Client: The target is methylated-DNA--protein-cysteine methyltransferase from Verrucomicrobiota.

Target sequence: MPRQSPLPPPLFLETFATPIGPFSIATDTSGAIHATAFGEETALRKRLPAAAKPAGSAFKTPTRRSEARKQVEEYFRQKRHRFDLALAARGTAFQQRVWAALREIPFGETTSYGALAAQLGSPKAARGVGSANAANPICLIVPCHRVIAANGTLGGFAFGLEIKQALLAHEQARP

Starting minibinder sequence: SIQDEFEKFLRRPFKKGPEGADKKFKKWAKEKGLTKKEFKKNDKKVRKIKRLVENLIKYAENN

This is the structural model for those sequences.
Amino acid sequence: MPRQSPLPPPLFLETFATPIGPFSIATDTSGAIHATAFGEETALRKRLPAAAKPAGSAFKTPTRRSEARKQVEEYFRQKRHRFDLALAARGTAFQQRVWAALREIPFGETTSYGALAAQLGSPKAARGVGSANAANPICLIVPCHRVIAANGTLGGFAFGLEIKQALLAHEQARP
Amino acid sequence: SIQDEFEKFLRRPFKKGPEGADKKFKKWAKEKGLTKKEFKKNDKKVRKIKRLVENLIKYAENN
């Protein structure tokens, strides 16, 4: 008989202070990142699809600081401008293409929704790029804050424009 | 509306750092004739951005 579908894999939660507030990271047993949030567990749960959320129980707590946490701390110290981390974001093929393209936007640079759509070979898909950008489950590490409107205004950000402003200012301040 | 205009103000990148943003907000609020309640509400958001940017600068300098 075929095996029953497995339960969702366990996820580990780290919440730690940053200069712009608490930040949370959800990882699996391999260390791959499923979600991040500016906030604590409640904010992180909103970034996971319902099927991926831990069933009935809390997240597990890691025994030591994850590599993901280390790299986020280095980012805020101005010692890291590029993340080298395994990701396990769930999404449509189009969402995955958008999120992969976001990871290529350098620290301190920005692009527009339309320019990103054109880069992806779908120049008429700027609204879809905006939706995929907003749906990014792994903020900061997948740098959705680096996408702004063509006229130079910020657009939206899942954790508020105050944090988007702060992240952009952080990246302009380069040592 | 005033809130729509404040949203447009808030969506512009703050180029002159936290002190410049604060001064620009106060000038904008006076020109628009915000009520005391409207000023306090919108000023709270500007002050939050100022604090966050200041915290980032201090953290990078001290770590």

Consultant: Every structure and every effect on binding here is a computational prediction, not a measurement.

Client: Does p.Leu56Arg in the binder reduce its hold on the target?

Consultant: Yes, the predicted hold is greatly reduced. In the parent, meaning the best design so far, Leu56 sits on helix 3 and nestles among the target's Pro19, Ile20, Phe76, Ala166 and His170. With arginine there, the binder has no reliable placement. The pocket is largely nonpolar, so burying a long, charged side chain in it is probably costly.

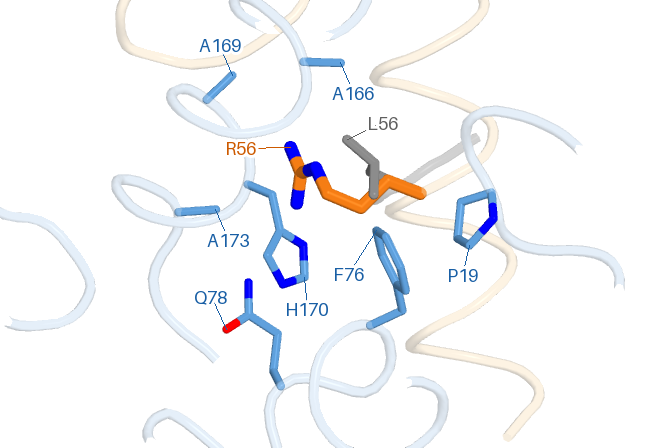
The p.Leu56Arg site, with the old side chain in gray, the new one in orange and target residues, including Pro19, Phe76, Ala166 and His170, in blue. These views use one predicted model apiece and draw its polar contacts as dashes; the text goes by what most predictions agree on, which may be fewer bonds.

Client: Say we put p.Asn55Trp into the binder. Gain, loss, or no real change in binding?

Consultant: A large predicted loss. The parent's Asn55, on helix 3, rests against the target's Pro19 and hydrogen-bonds to its backbone, a job well suited to a small amide. The mutant yields no trustworthy complex to inspect, but I suspect the bulky indole cannot fit so close to that target loop.

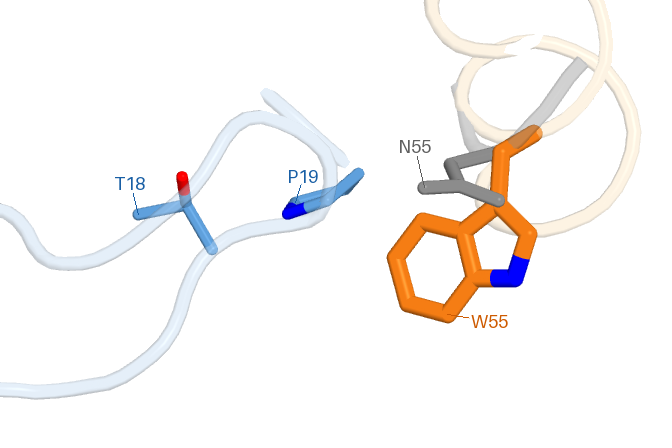
The p.Asn55Trp site beside target Thr18 and Pro19.

Client: Is p.Tyr59Leu expected to increase affinity for the target?

Consultant: No, a decrease is expected. Tyr59, near the end of the binder's helix 3, lies against the target's Pro19, Phe76 and Arg77. Leucine reaches the same residues, so the contacts alone don't explain the drop. Its branched shape may sit less comfortably there than a flat ring.

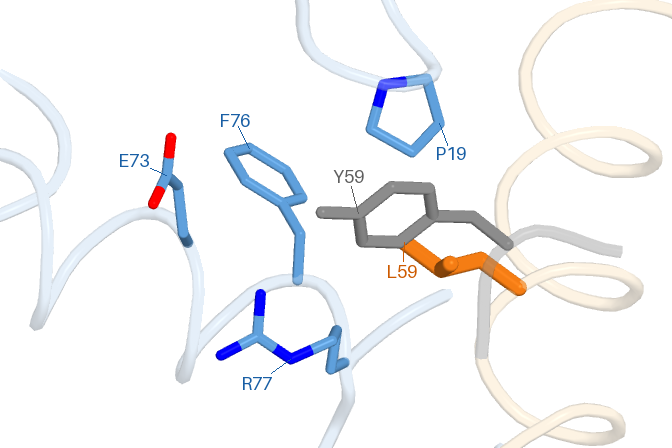
The p.Tyr59Leu site with target Pro19, Glu73, Phe76 and Arg77.

Client: After p.Asn55His, does the binder attach better than before?

Consultant: No, it is predicted to attach less well. Like asparagine, histidine touches the target's Pro19 and hydrogen-bonds to its backbone. Keeping that bond is therefore not enough. One reading, consistent with the tryptophan mutant, is that this position becomes harder to fit as the side chain grows.

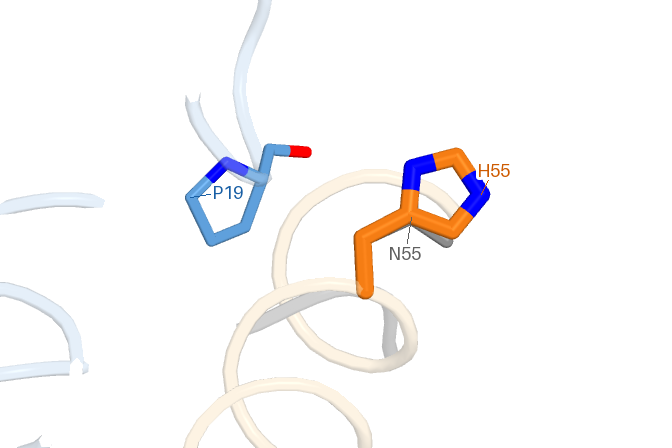
The p.Asn55His site next to target Pro19.

Client: Does p.Tyr59Gly weaken the binder's hold?

Consultant: Yes, the modelled hold is far weaker. Glycine only grazes the target's Phe76 and Arg77 and loses the tyrosine's contact with Pro19. Further along the helix, binder Leu52 also loses touch with target Ile163. Glycine has no side-chain carbon and makes the backbone flexible, so it may unsettle helix 3 beyond the mutated site.

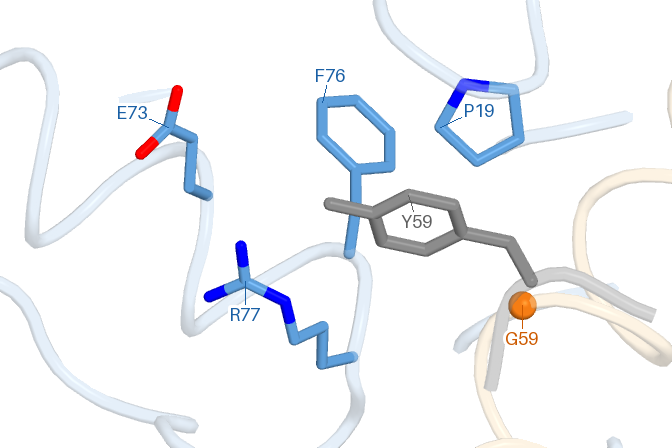
The p.Tyr59Gly site facing target Pro19, Phe76 and Arg77.

Client: Suppose we introduce p.Leu56His. Gain, loss, or no real change?

Consultant: A loss, and the prediction is a large one. The binder no longer settles into a dependable position. Histidine is nearer to leucine in size than arginine is, but its ring is polar and rigid. It is likely a poor partner for the target's Ile20 and Phe76, which meet a purely hydrocarbon side chain in the parent.

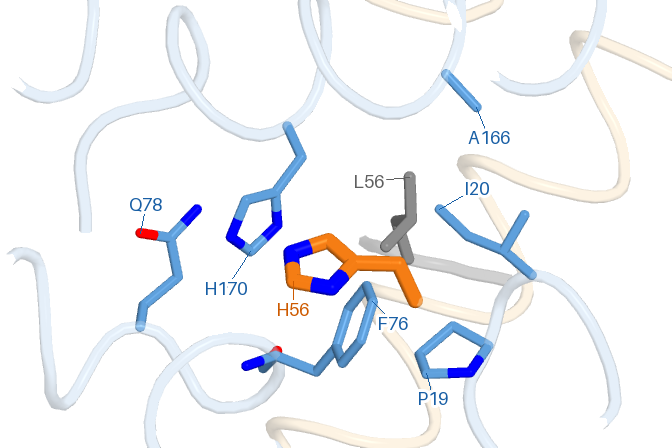
The p.Leu56His site among target Pro19, Ile20, Phe76, Ala166 and His170.

Client: Should we expect higher affinity from p.Tyr59Trp?

Consultant: No, a large decrease is expected. Tryptophan keeps the tyrosine's partners, target Pro19, Phe76 and Arg77, but contacts change over on helix 1. Binder Arg11 loses its hydrogen bonds to the backbone of target Leu154 and Gly155, along with its contact with Leu161. Meanwhile binder Asp4 and Glu7 meet target Thr153, and binder Lys8 meets target Asn151. The larger ring may be nudging the whole binder into a less favorable position.

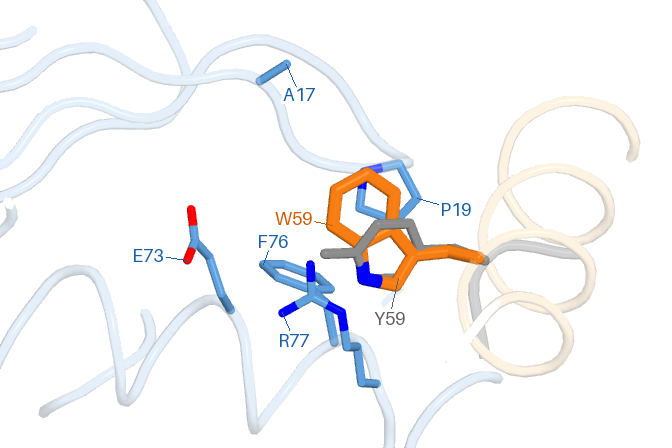
The p.Tyr59Trp site with target Ala17, Pro19, Phe76 and Arg77.

Client: With p.Leu56Ile, does the binder attach better?

Consultant: No, the prediction is that it attaches less well. Isoleucine still meets the target's Pro19, Ile20, Phe76, Ala166 and His170, and it costs less than arginine or histidine. I infer that nonpolar character meets part of this pocket's needs and shape the rest, since isoleucine branches closer to the backbone than leucine does.

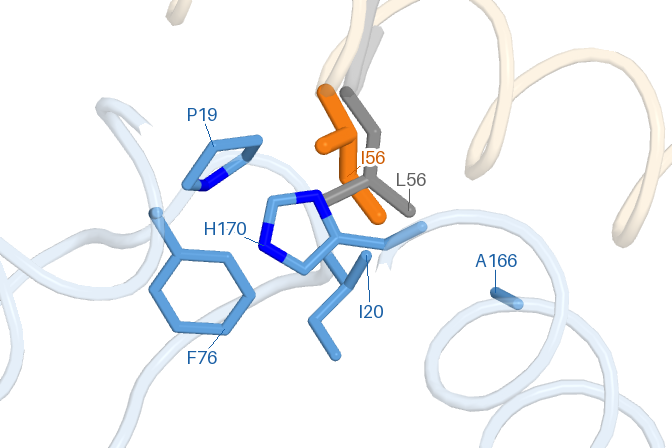
The p.Leu56Ile site among target Pro19, Ile20, Phe76, Ala166 and His170.

Client: Does p.Leu52Val loosen the hold on the target?

Consultant: Yes, the computed hold drops sharply. The parent's Leu52, one helical turn before Leu56, fits against the target's Ile20, Glu162, Ile163 and Ala166. With valine, no credible bound arrangement emerges. It is shorter and branches right beside the backbone, so it probably cannot fill the space as leucine does.

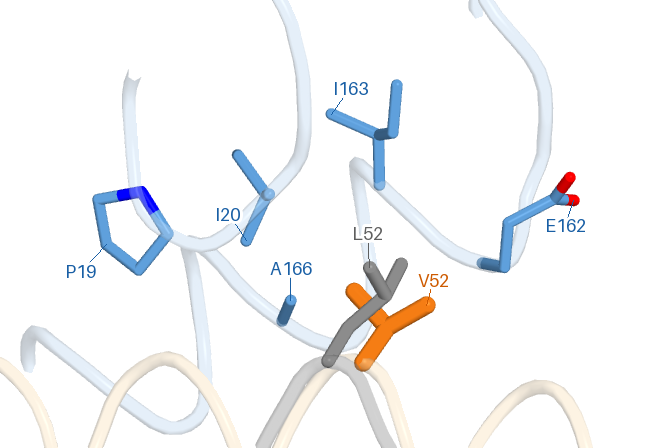
The p.Leu52Val site with target Ile20, Glu162, Ile163 and Ala166.

Client: Say we make p.Leu52Ser. Gain, loss, or no real change?

Consultant: A large predicted loss, again with the binder's placement left uncertain. Serine is small and polar, and presumably offers little to the target's Ile20 and Ile163, whose greasy side chains lie against leucine in the parent.

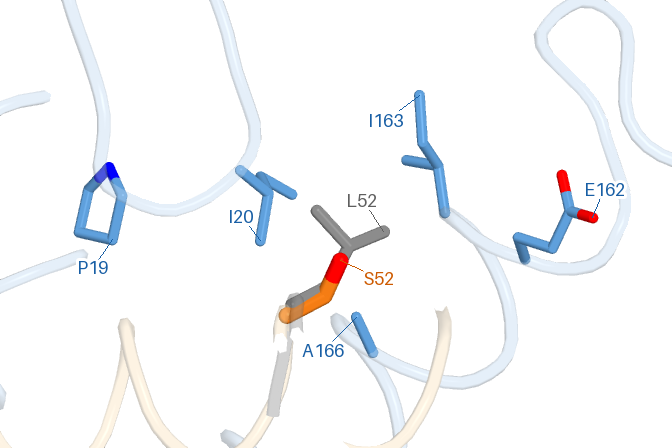
The p.Leu52Ser site near target Ile20, Glu162, Ile163 and Ala166.

Client: Is p.Tyr59Ala expected to raise affinity?

Consultant: No, essentially no change is expected, and the parent keeps tyrosine. Alanine touches only Pro19 on the target, giving up Phe76 and Arg77. However, binder Asn63 gains a hydrogen bond to the backbone of target Arg77 and a contact with Lys79, which may compensate. The ring thus looks dispensable. Alanine may get by because it supports a helix, unlike glycine, while avoiding the fitting problems of leucine or tryptophan.

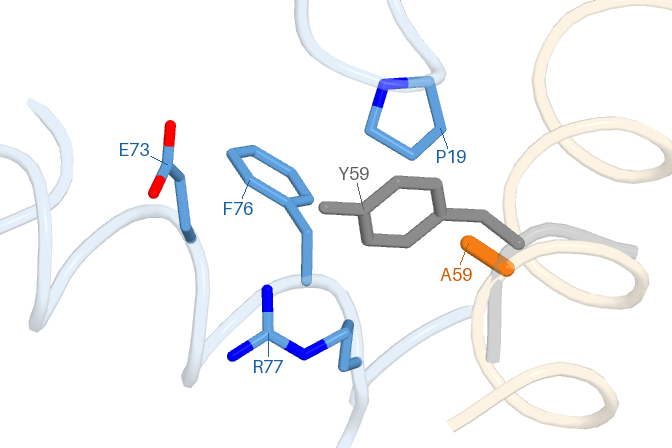
The p.Tyr59Ala site opposite target Pro19, Phe76 and Arg77.

Client: Does the binder attach better after p.Leu52Ile?

Consultant: No, it is modelled as attaching far less well. Leucine's fit against target Ile20, Glu162, Ile163 and Ala166 gives way to a complex too uncertain to interpret. The two side chains have the same atoms and are both nonpolar, which points to shape as the issue. Isoleucine shares valine's early branch, and this site seems to need leucine's more distant fork.

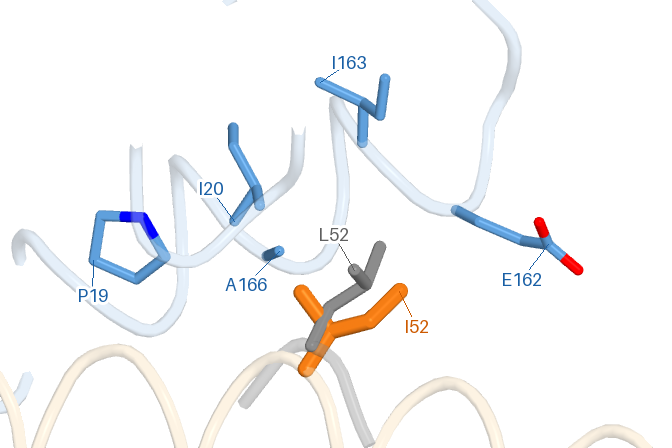
The p.Leu52Ile site with target Ile20, Glu162, Ile163 and Ala166.

Client: Does p.Lys48Thr reduce how well the binder holds on?

Consultant: No, the predicted hold is about the same, and the mutation is not carried forward. Lys48, on the binder's helix 3, leans on target Glu162, and so does threonine. Lysine beside glutamate might suggest an important charge pair, but the positive charge appears to add little here.

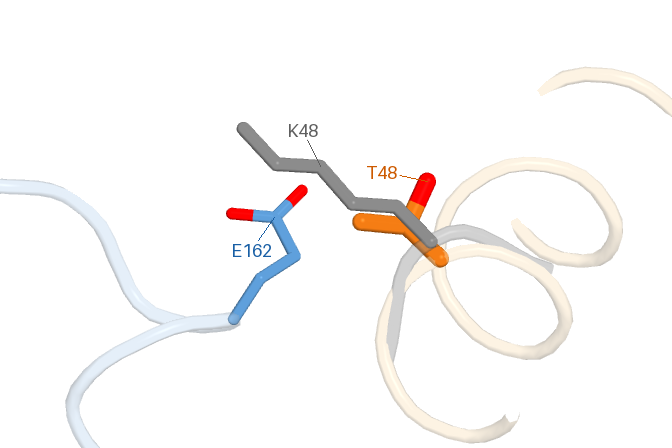
The p.Lys48Thr site beside target Glu162.

Client: Suppose the binder carries p.Arg11Met. Gain, loss, or no real change?

Consultant: A large predicted gain, and this mutant becomes the parent. Arg11, on the binder's helix 1, makes a backbone-to-backbone hydrogen bond with target Leu154, bonds to the backbone of Gly155 and touches Leu161. Methionine trades all of that for packing against Leu154. Binder Asp4 and Glu7 now meet target Thr153, and Glu7 hydrogen-bonds to the backbone of target Leu154. Binder Arg12 loses its backbone hydrogen bond to target Gln165, and binder Pro13 parts from target Leu154.

A flexible, nonpolar side chain plausibly suits Leu154 and lets helix 1 settle differently along that target loop. The Thr153 contacts are unlikely to be the whole reason, since they also appear with p.Tyr59Trp.

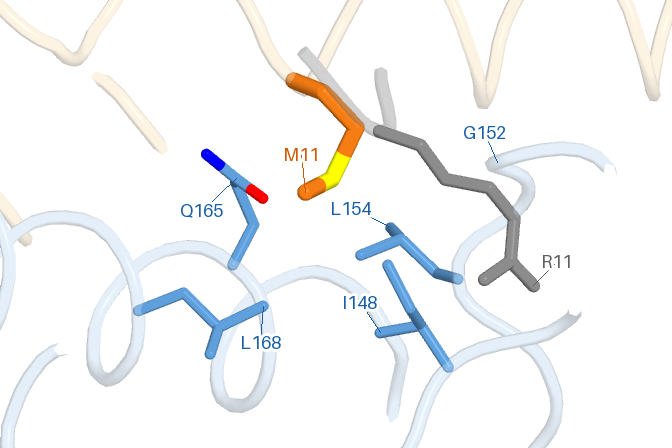
The p.Arg11Met site, with the old binder laid onto the new pose, near target Ile148, Leu154, Gln165 and Leu168.

Client: Is p.Lys8Arg expected to increase this parent's affinity?

Consultant: No, little change is expected, so lysine stays. On the binder's helix 1, Lys8 touches target Asn151 and Thr153, whereas arginine touches Gly152 and Thr153. Both are long and positively charged, and they seem to serve about equally against this loop.

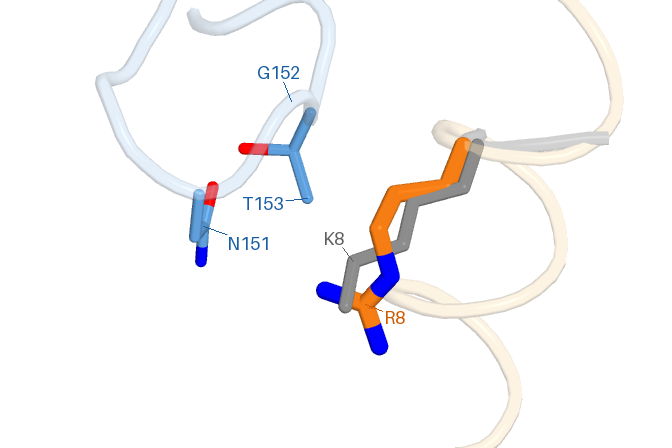
The p.Lys8Arg site with target Asn151, Gly152 and Thr153.

Client: After p.Pro13Val, does the binder attach better than the parent?

Consultant: Yes, it is predicted to attach better, and the mutation is kept. Neither the parent's proline nor the valine has a steady contact with the target, so the effect looks indirect. Binder Glu7 gains packing against target Leu154, and the backbone of binder Met11 gains a hydrogen bond to target Gln165. Binder Leu10 swaps its own backbone bond to Gln165 for packing. Proline restricts the backbone and lacks the amide hydrogen that helices use, so replacing it may let helix 1 seat its neighbors better.

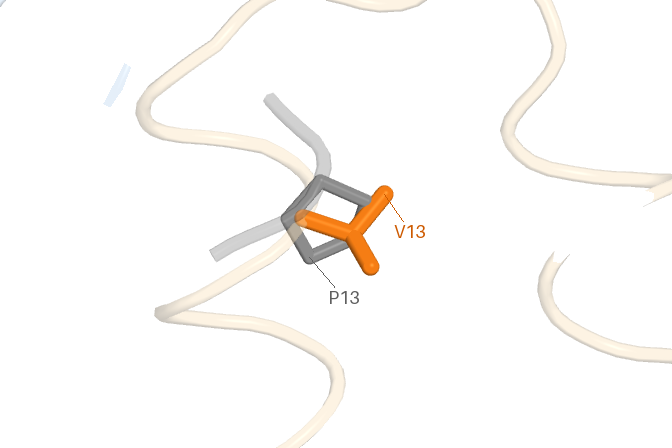
The p.Pro13Val site, with no target residue close enough to be drawn.

Client: Which design comes out best overall?

Consultant: The one carrying p.Arg11Met and p.Pro13Val. Its predicted binding is far better than the starting design's, and its interface is modelled with confidence.

Final sequence: SIQDEFEKFLMRVFKKGPEGADKKFKKWAKEKGLTKKEFKKNDKKVRKIKRLVENLIKYAENN

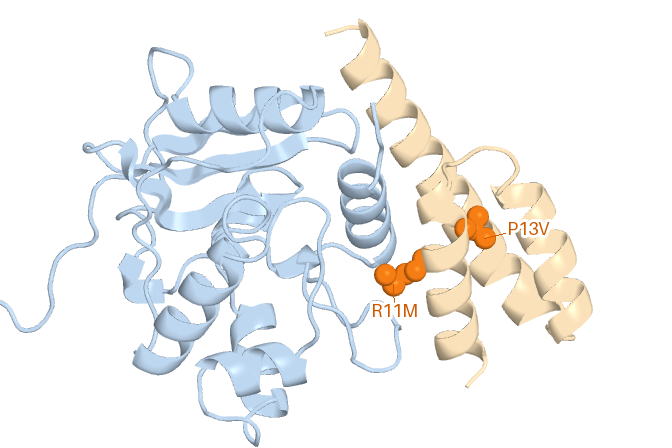
The whole final complex, with the target in pale blue, the binder in pale orange and the side chains from p.Arg11Met and p.Pro13Val as orange spheres.

Client: So what does this target want from a binder?

Consultant: The predictions favor leucine at binder positions 52 and 56, filling the mostly nonpolar surface around target Ile20, Phe76, Ile163 and Ala166. Even isoleucine falls short, especially at 52. They favor a compact asparagine at binder position 55, bonded to the backbone of target Pro19, and either tyrosine or alanine at 59. On helix 1, they favor methionine at 11, which in the final design lies against target Ile148 and Leu154, and, alongside it, valine over proline at 13. Binder positions 8 and 48 each tolerate the one alternative tried.

The things to avoid in the binder, by these predictions, are polar or early-branching side chains at 52 and 56, bulky rings at 55, and glycine, leucine or tryptophan at 59.